The starting design was a 67-residue helical minibinder against a Crp/Fnr family transcriptional regulator. It sat with its N-terminus and first helix against the target's helices, while its second helix and the following loop reached across to the strands.

Target: MKEHVEKIRVLIENFDEETLRTLDSITTVLDLKKGELLLQQGEVCRKSYQLVSGVARKFFISEKKEITTEFFFKDDVAISFKSYLYQKPSAEIIECITDVQVEAVDYVSFEQIKRQNPQLMEYDILLTELYNIWLEDRLFDFHVLSAKERYLSLLKKSPEYFHHIKLTHIASYLGISLETLSRIRAKI

Starting design: MLLNALIYAFIKGASDGDKESVKATGKRIRKYMEKHGSLPKSIKKAIEELIKNYPKMTSEEMLELFR

Predicted structure:
């Protein structure tokens, strides 16, 4: 994961003037308040949202329960990936947990531009690879680690999760009940 | 992506001694800040410090402003 982040940084710092001008032309900045939605259930995810500041989460509703799948912090791209790629209605909701500022880029504009710009194509590939690695690690952890081990791993690797995010959402993200999370936290 | 790309390009240009790149990216960063005045104070302060002090900074010091 650190190796891909470094590759992305190196690529970005070498963006030529044409690439920077193009990004400027397709990017809009949005300010949202805590509780506002970047994506409603059933809406097509027409844009990607990179966080400049604040925290957001992605979740879906199953059997009347919210199931949190992902959190987004500064520099993360908030997206419902399947909905975005296929331009089909999303089962997922993206909610601002704090006030946020995002850079928004629409799917159609980015798809057209990246086909004409090798640096933006490479950027898209590296981001997709980074996300795939993150997903693979997350799937592995669910199969291999206990609930306590997943919590400790999250606390060690990503302490920022615990600064602005409710424990009920963290428990959902870890695939455990709030009661189970509370017992784990009490024993540490 | 846009703000981070501008910042990293500025730092690269400064480190390489590329005055044209620094001037161009600096202008775009200023335009970004004017258009989007709701940026967090910490980010604004880091950008202001970068633009003011970059000639006296190493590449590592410049990157440190945005950690």

Binder M1, L2, A5 and L6 covered a nonpolar patch including target F15, L20 and L23, and the backbone of the first three residues hydrogen-bonded to target E103. Binder R28 formed salt bridges with target E17 and D24.

All structures and effects here came from a prediction model, with no binding ever measured. Each mutant was built on and compared with the best design so far, called the reference.

### Mutant 1: L39E

L39E gave a large predicted loss. Binder L39, in the loop, had only grazed target V52 and Q101, yet with glutamate the model could not place the binder reliably. A charge may be costly in this partly nonpolar spot, or the leucine may have supported the binder's own fold.

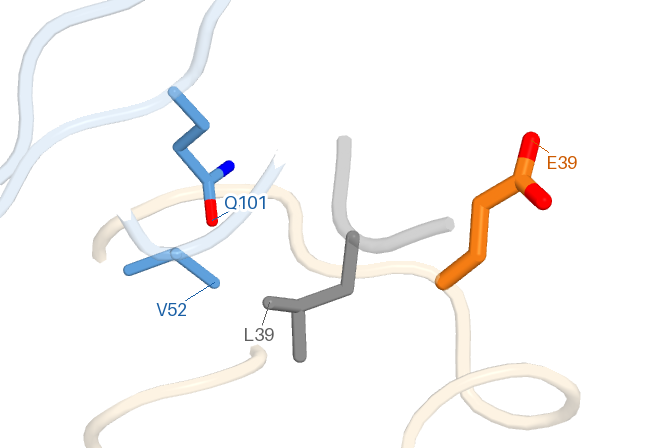
L39E laid onto the reference pose near target V52 and Q101, with the old side chain gray, the new one orange and target residues blue. These views use one predicted model apiece and draw its polar contacts as dashes; the text follows the consensus of the predictions, so the two can differ.

### Mutant 2: K31E

K31E was predicted to be neutral and was not kept. On helix 2, lysine had brushed target D24, whereas glutamate made no lasting contact. Binder R28 also lost its salt bridge to D24, apparently at little cost.

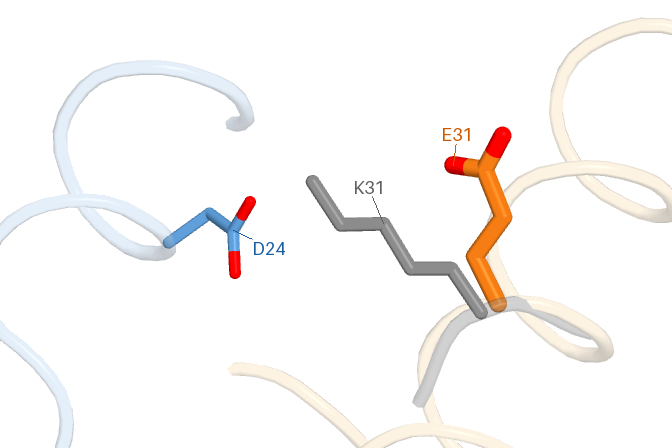
K31E beside target D24.

### Mutant 3: H36N and L39M

H36N with L39M ranked higher and became the reference. In the binder loop, asparagine lay against target V29 as histidine had, while methionine kept a faint contact with target Q101 and none with V52. These contacts did not explain the gain, and neither mutation could be credited alone.

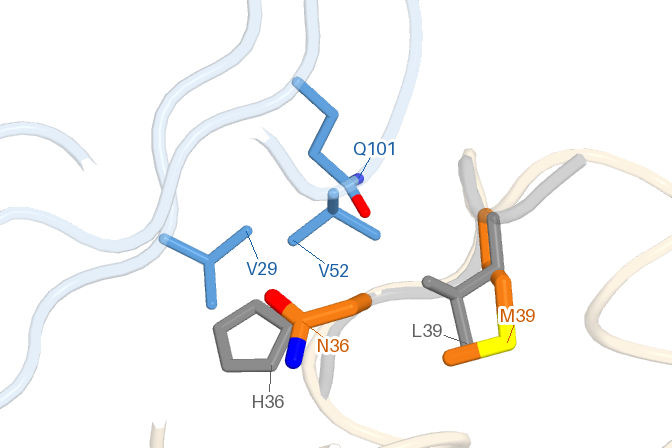
H36N and L39M with target V29, V52 and Q101.

### Mutant 4: L3R

L3R was predicted to be strongly deleterious. Arginine kept the backbone hydrogen bond to target E103 and added a contact with target V52 and a salt bridge with D75, but it came close to the positive target K74. That repulsion, or the loss of leucine from helix 1, may have outweighed the additions.

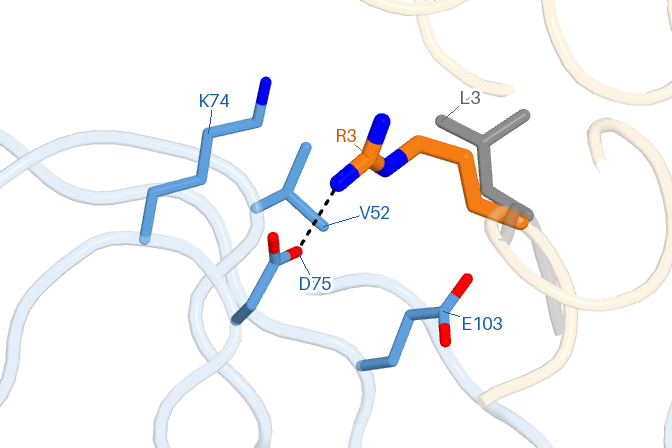
L3R among target V52, K74, D75 and E103.

### Mutant 5: S21R

S21R produced a predicted gain and was carried forward. Serine, on helix 2, had made no consistent contact, but arginine hydrogen-bonded to the backbone of target E13 and F15. Carbonyls near a helix end are good partners for arginine, which plausibly explains the gain. Binder K35 also picked up a salt bridge with target D24, while binder M1 left target F15 and binder N36 left target V29.

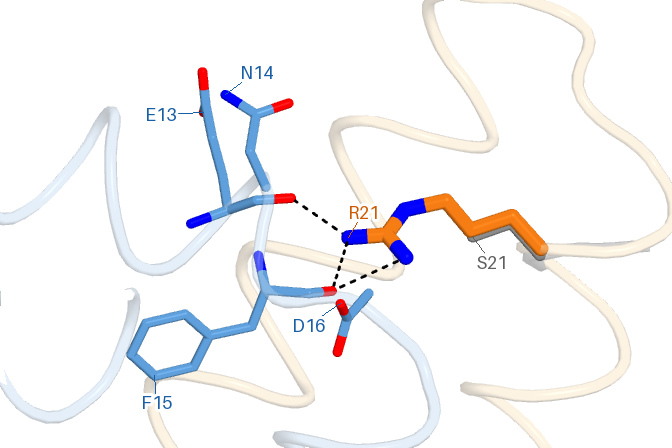
S21R beside target E13, N14, F15 and D16.

### Mutant 6: L3R and K35R

The combination of L3R and K35R was inferior by the score. Binder R35 preserved lysine's salt bridge with target D24, while binder R3 again paired with target D75 but sat near K74. Given mutant 4, L3R was the likelier cause.

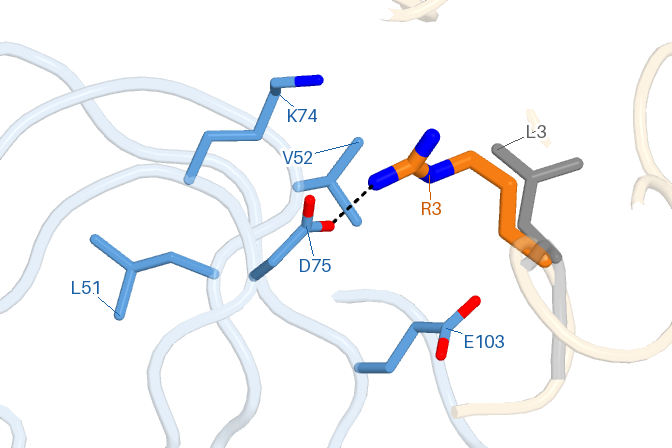
L3R among target V52, K74, D75 and E103.

### Mutant 7: K12H and K56Q

K12H plus K56Q ranked far lower. Histidine, on helix 1, still rested against target E13, and loop position 56 had no stable contact with either side chain. Binder K31 lost a salt bridge that it made with target D24 in the reference. Removing two positive charges opposite an acidic surface may have hurt, but the mutations were not separated.

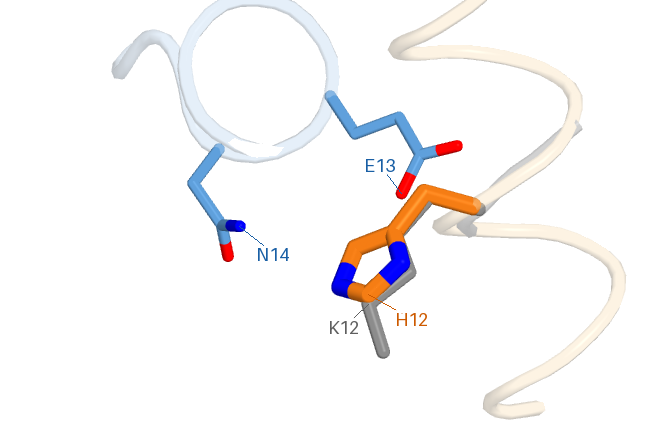
K12H next to target E13 and N14.

### Mutant 8: L3R and S38Q

Together, L3R and S38Q caused a large predicted loss. Binder R3 was near target K74, now without the D75 salt bridge. In the loop, binder S38 had hydrogen-bonded to target D31 and Q101, whereas glutamine only skimmed Q101. Binder N36 also gave up a hydrogen bond it made to Q101 in the reference, and returned to target V29.

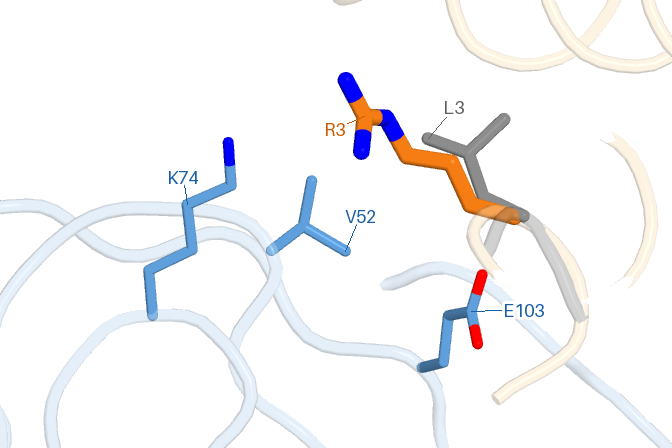
L3R with target V52, K74 and E103.

### Mutant 9: L2S and S38Q

L2S with S38Q was far inferior by the score. Binder L2 had nestled against target L23, D24 and T27, and the mutant had no trustworthy placement at all. A small polar serine would cover that patch poorly, though this pair alone could not assign the blame.

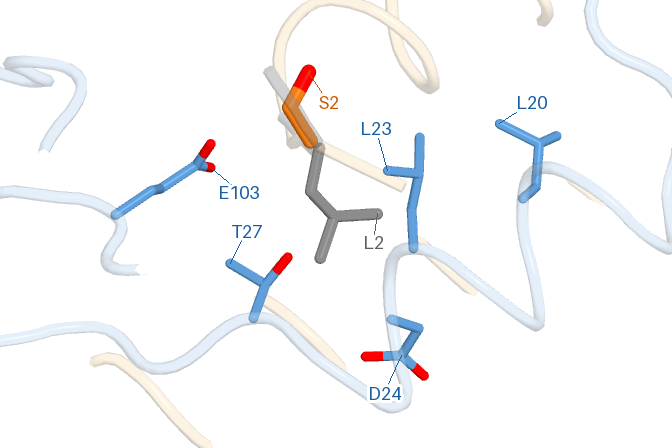
L2S laid onto the reference pose near target L23, D24 and T27.

### Mutant 10: L3R

L3R, alone on the updated reference, ranked much lower. The backbone bond to target E103 survived, but arginine again approached target K74, with no salt bridge to compensate. Binder K31 and K35 both let go of target D24, and binder N36 of target Q101. Proximity to K74 was common to every R3 mutant, making repulsion a reasonable inference.

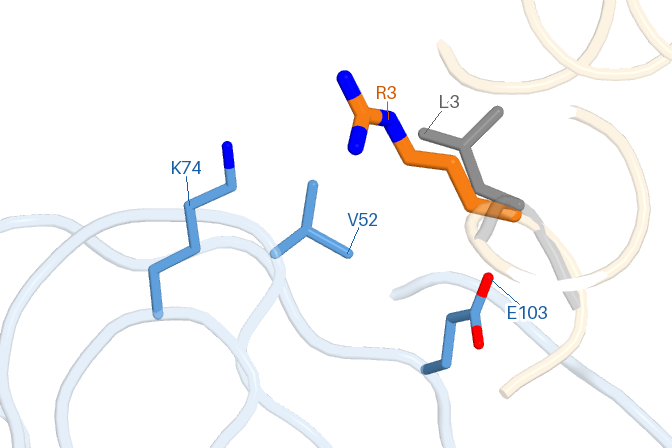
L3R near target V52, K74 and E103.

### Mutant 11: N4Y and Y8W

N4Y and Y8W, both on helix 1, were jointly predicted to be deleterious. Tyrosine retained asparagine's hydrogen bond to target D75 and also leaned on target K74 and D75. Tryptophan kept target I12 and E13 but lost R9. Either larger ring may have fitted less well.

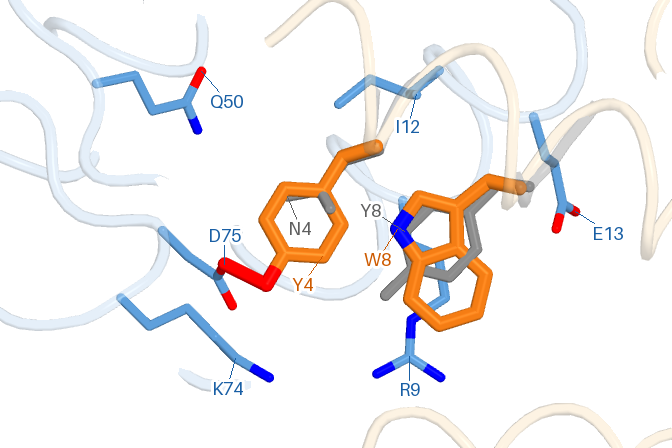
N4Y and Y8W with target R9, I12, E13, K74 and D75.

### Mutant 12: S38Q

S38Q by itself left the ranking about the same and was not adopted. Glutamine traded serine's hydrogen bonds to target D31 and Q101 for simple packing against D31. Those bonds therefore seemed dispensable, pointing to L3R and L2S as the main problems in mutants 8 and 9.

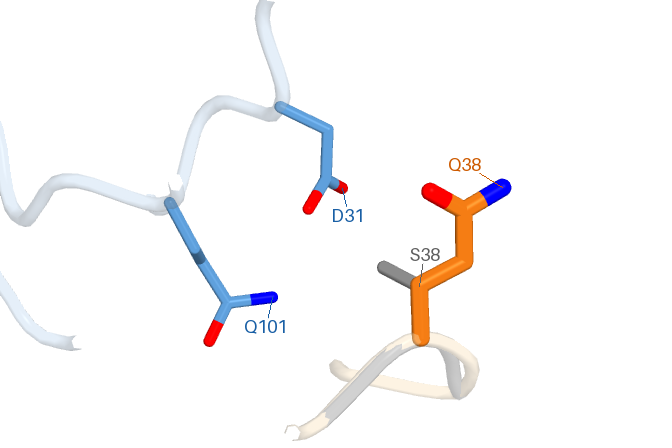
S38Q beside target D31 and Q101.

### Mutant 13: L2A and Y8L

A large predicted loss followed L2A with Y8L. Alanine still touched target D24 and T27 but no longer reached L23, while leucine kept tyrosine's partners, target R9, I12 and E13. Binder K31 and K35 lost their salt bridges to D24. The result fitted a need for bulk at position 2, although Y8L may have contributed.

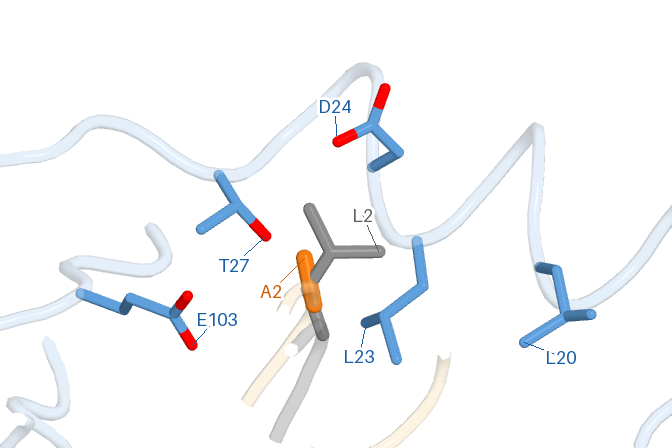
L2A facing target L23, D24 and T27.

### Mutant 14: L2Y

L2Y was predicted to be neutral, so the reference stood. Tyrosine kept all of leucine's contacts and extended to target L20, and binder M1 regained target F15. The site apparently accepted a larger side chain without rewarding it.

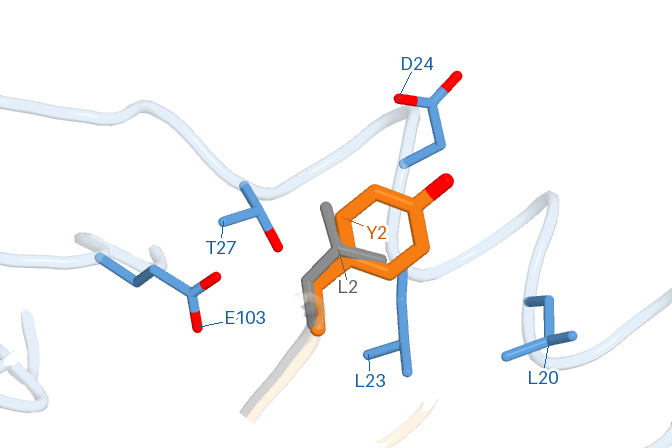
L2Y against target L20, L23, D24 and T27.

### Mutant 15: K35Q

K35Q ranked lower. Lysine, on helix 2, had formed a salt bridge with target D24, and neutral glutamine found no regular partner. Binder M1 recovered its contact with target F15, but the lost charge pair probably mattered more.

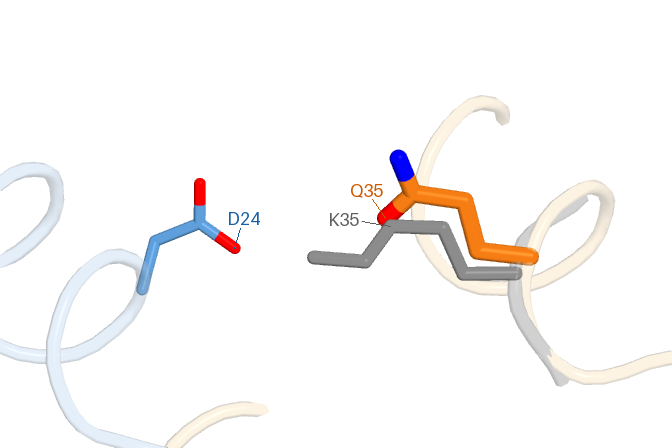
K35Q near target D24.

### Mutant 16: N4R and N36D

N4R with N36D was predicted to be highly deleterious. Arginine lay against target I12 and D75 without asparagine's hydrogen bond to D75, and aspartate lost the loop's bond from position 36 to target Q101. Each mutation replaced a hydrogen-bonding amide with a charge, and either could have been responsible.

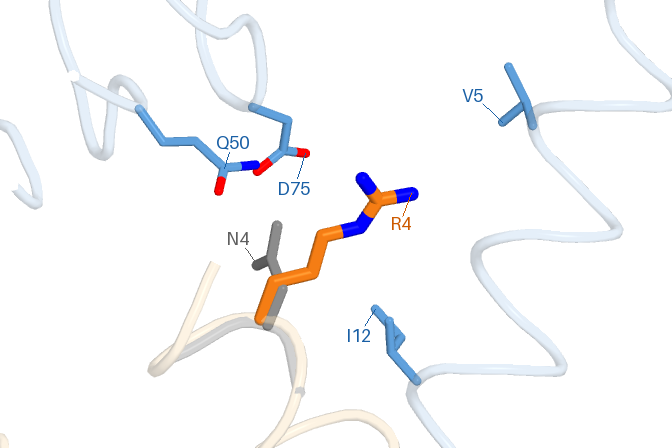
N4R near target I12 and D75.

### Mutant 17: L6W and M39L

L6W combined with M39L ranked far below the reference. Tryptophan, on helix 1, kept target L20 and extended to D24, while the restored leucine lightly met target V52 and Q101. Binder K31 and K35 lost target D24, binder R28 lost target R21, and binder L63 gained target R9. The bulky ring may have displaced helix 2, but the reversion was not tested alone.

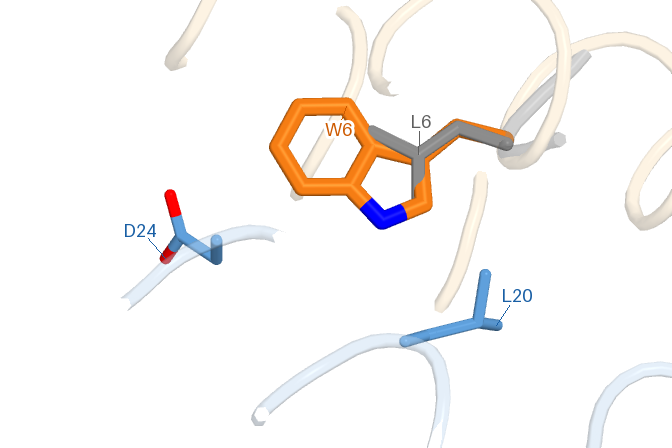
L6W against target L20 and D24.

### Mutant 18: A9Y and M39T

A9Y with M39T brought a large predicted loss. Binder A9, on helix 1, had made slight contact with target I12 and E13, and binder M39 with target Q101. The mutant could not be docked with confidence. Tyrosine may have been too big, or threonine a poor substitute for a long nonpolar side chain.

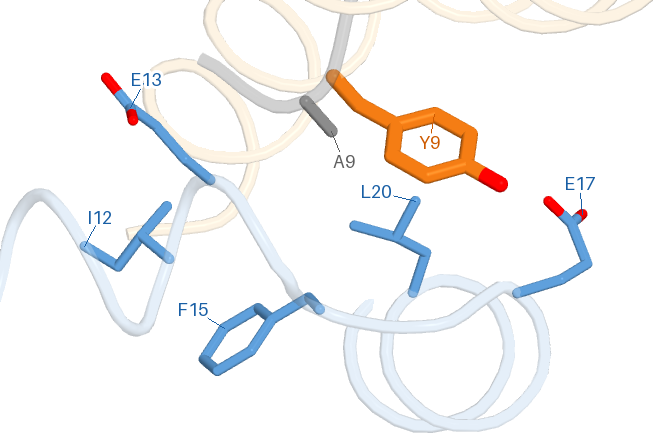
A9Y with target I12, E13, F15, E17 and L20.

### What the predictions favored

The best design carried S21R, H36N and L39M. It ranked far higher than the start, with a confidently predicted interface.

Final design: MLLNALIYAFIKGASDGDKERVKATGKRIRKYMEKNGSMPKSIKKAIEELIKNYPKMTSEEMLELFR

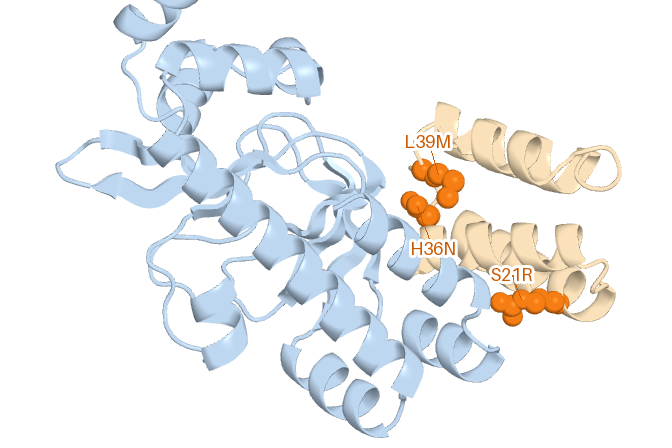
The final complex, with the target pale blue, the binder pale orange and side chains changed from the start as orange spheres.

The predictions favored an N-terminal backbone bonded to target E103, with binder M1, L2, A5 and L6 covering the nonpolar patch. Position 2 suited leucine or tyrosine. On helix 2, they favored arginine at 21 for the target backbone at E13 and F15, and a positive charge at 35 for target D24. Asparagine at 4 and 36 supplied hydrogen bonds to target D75 and Q101, and position 39 did best with a long nonpolar side chain. Positions 31 and 38 each tolerated the one substitution tried.

The clearest things to avoid were arginine at 3, beside target K74, glutamate at 39 and loss of the charge at 35. Small residues at 2, larger rings at 4, 6, 8 or 9, charges at 4 or 36, and removal of the lysines at 12 and 56 also looked unfavorable, though only in paired mutations.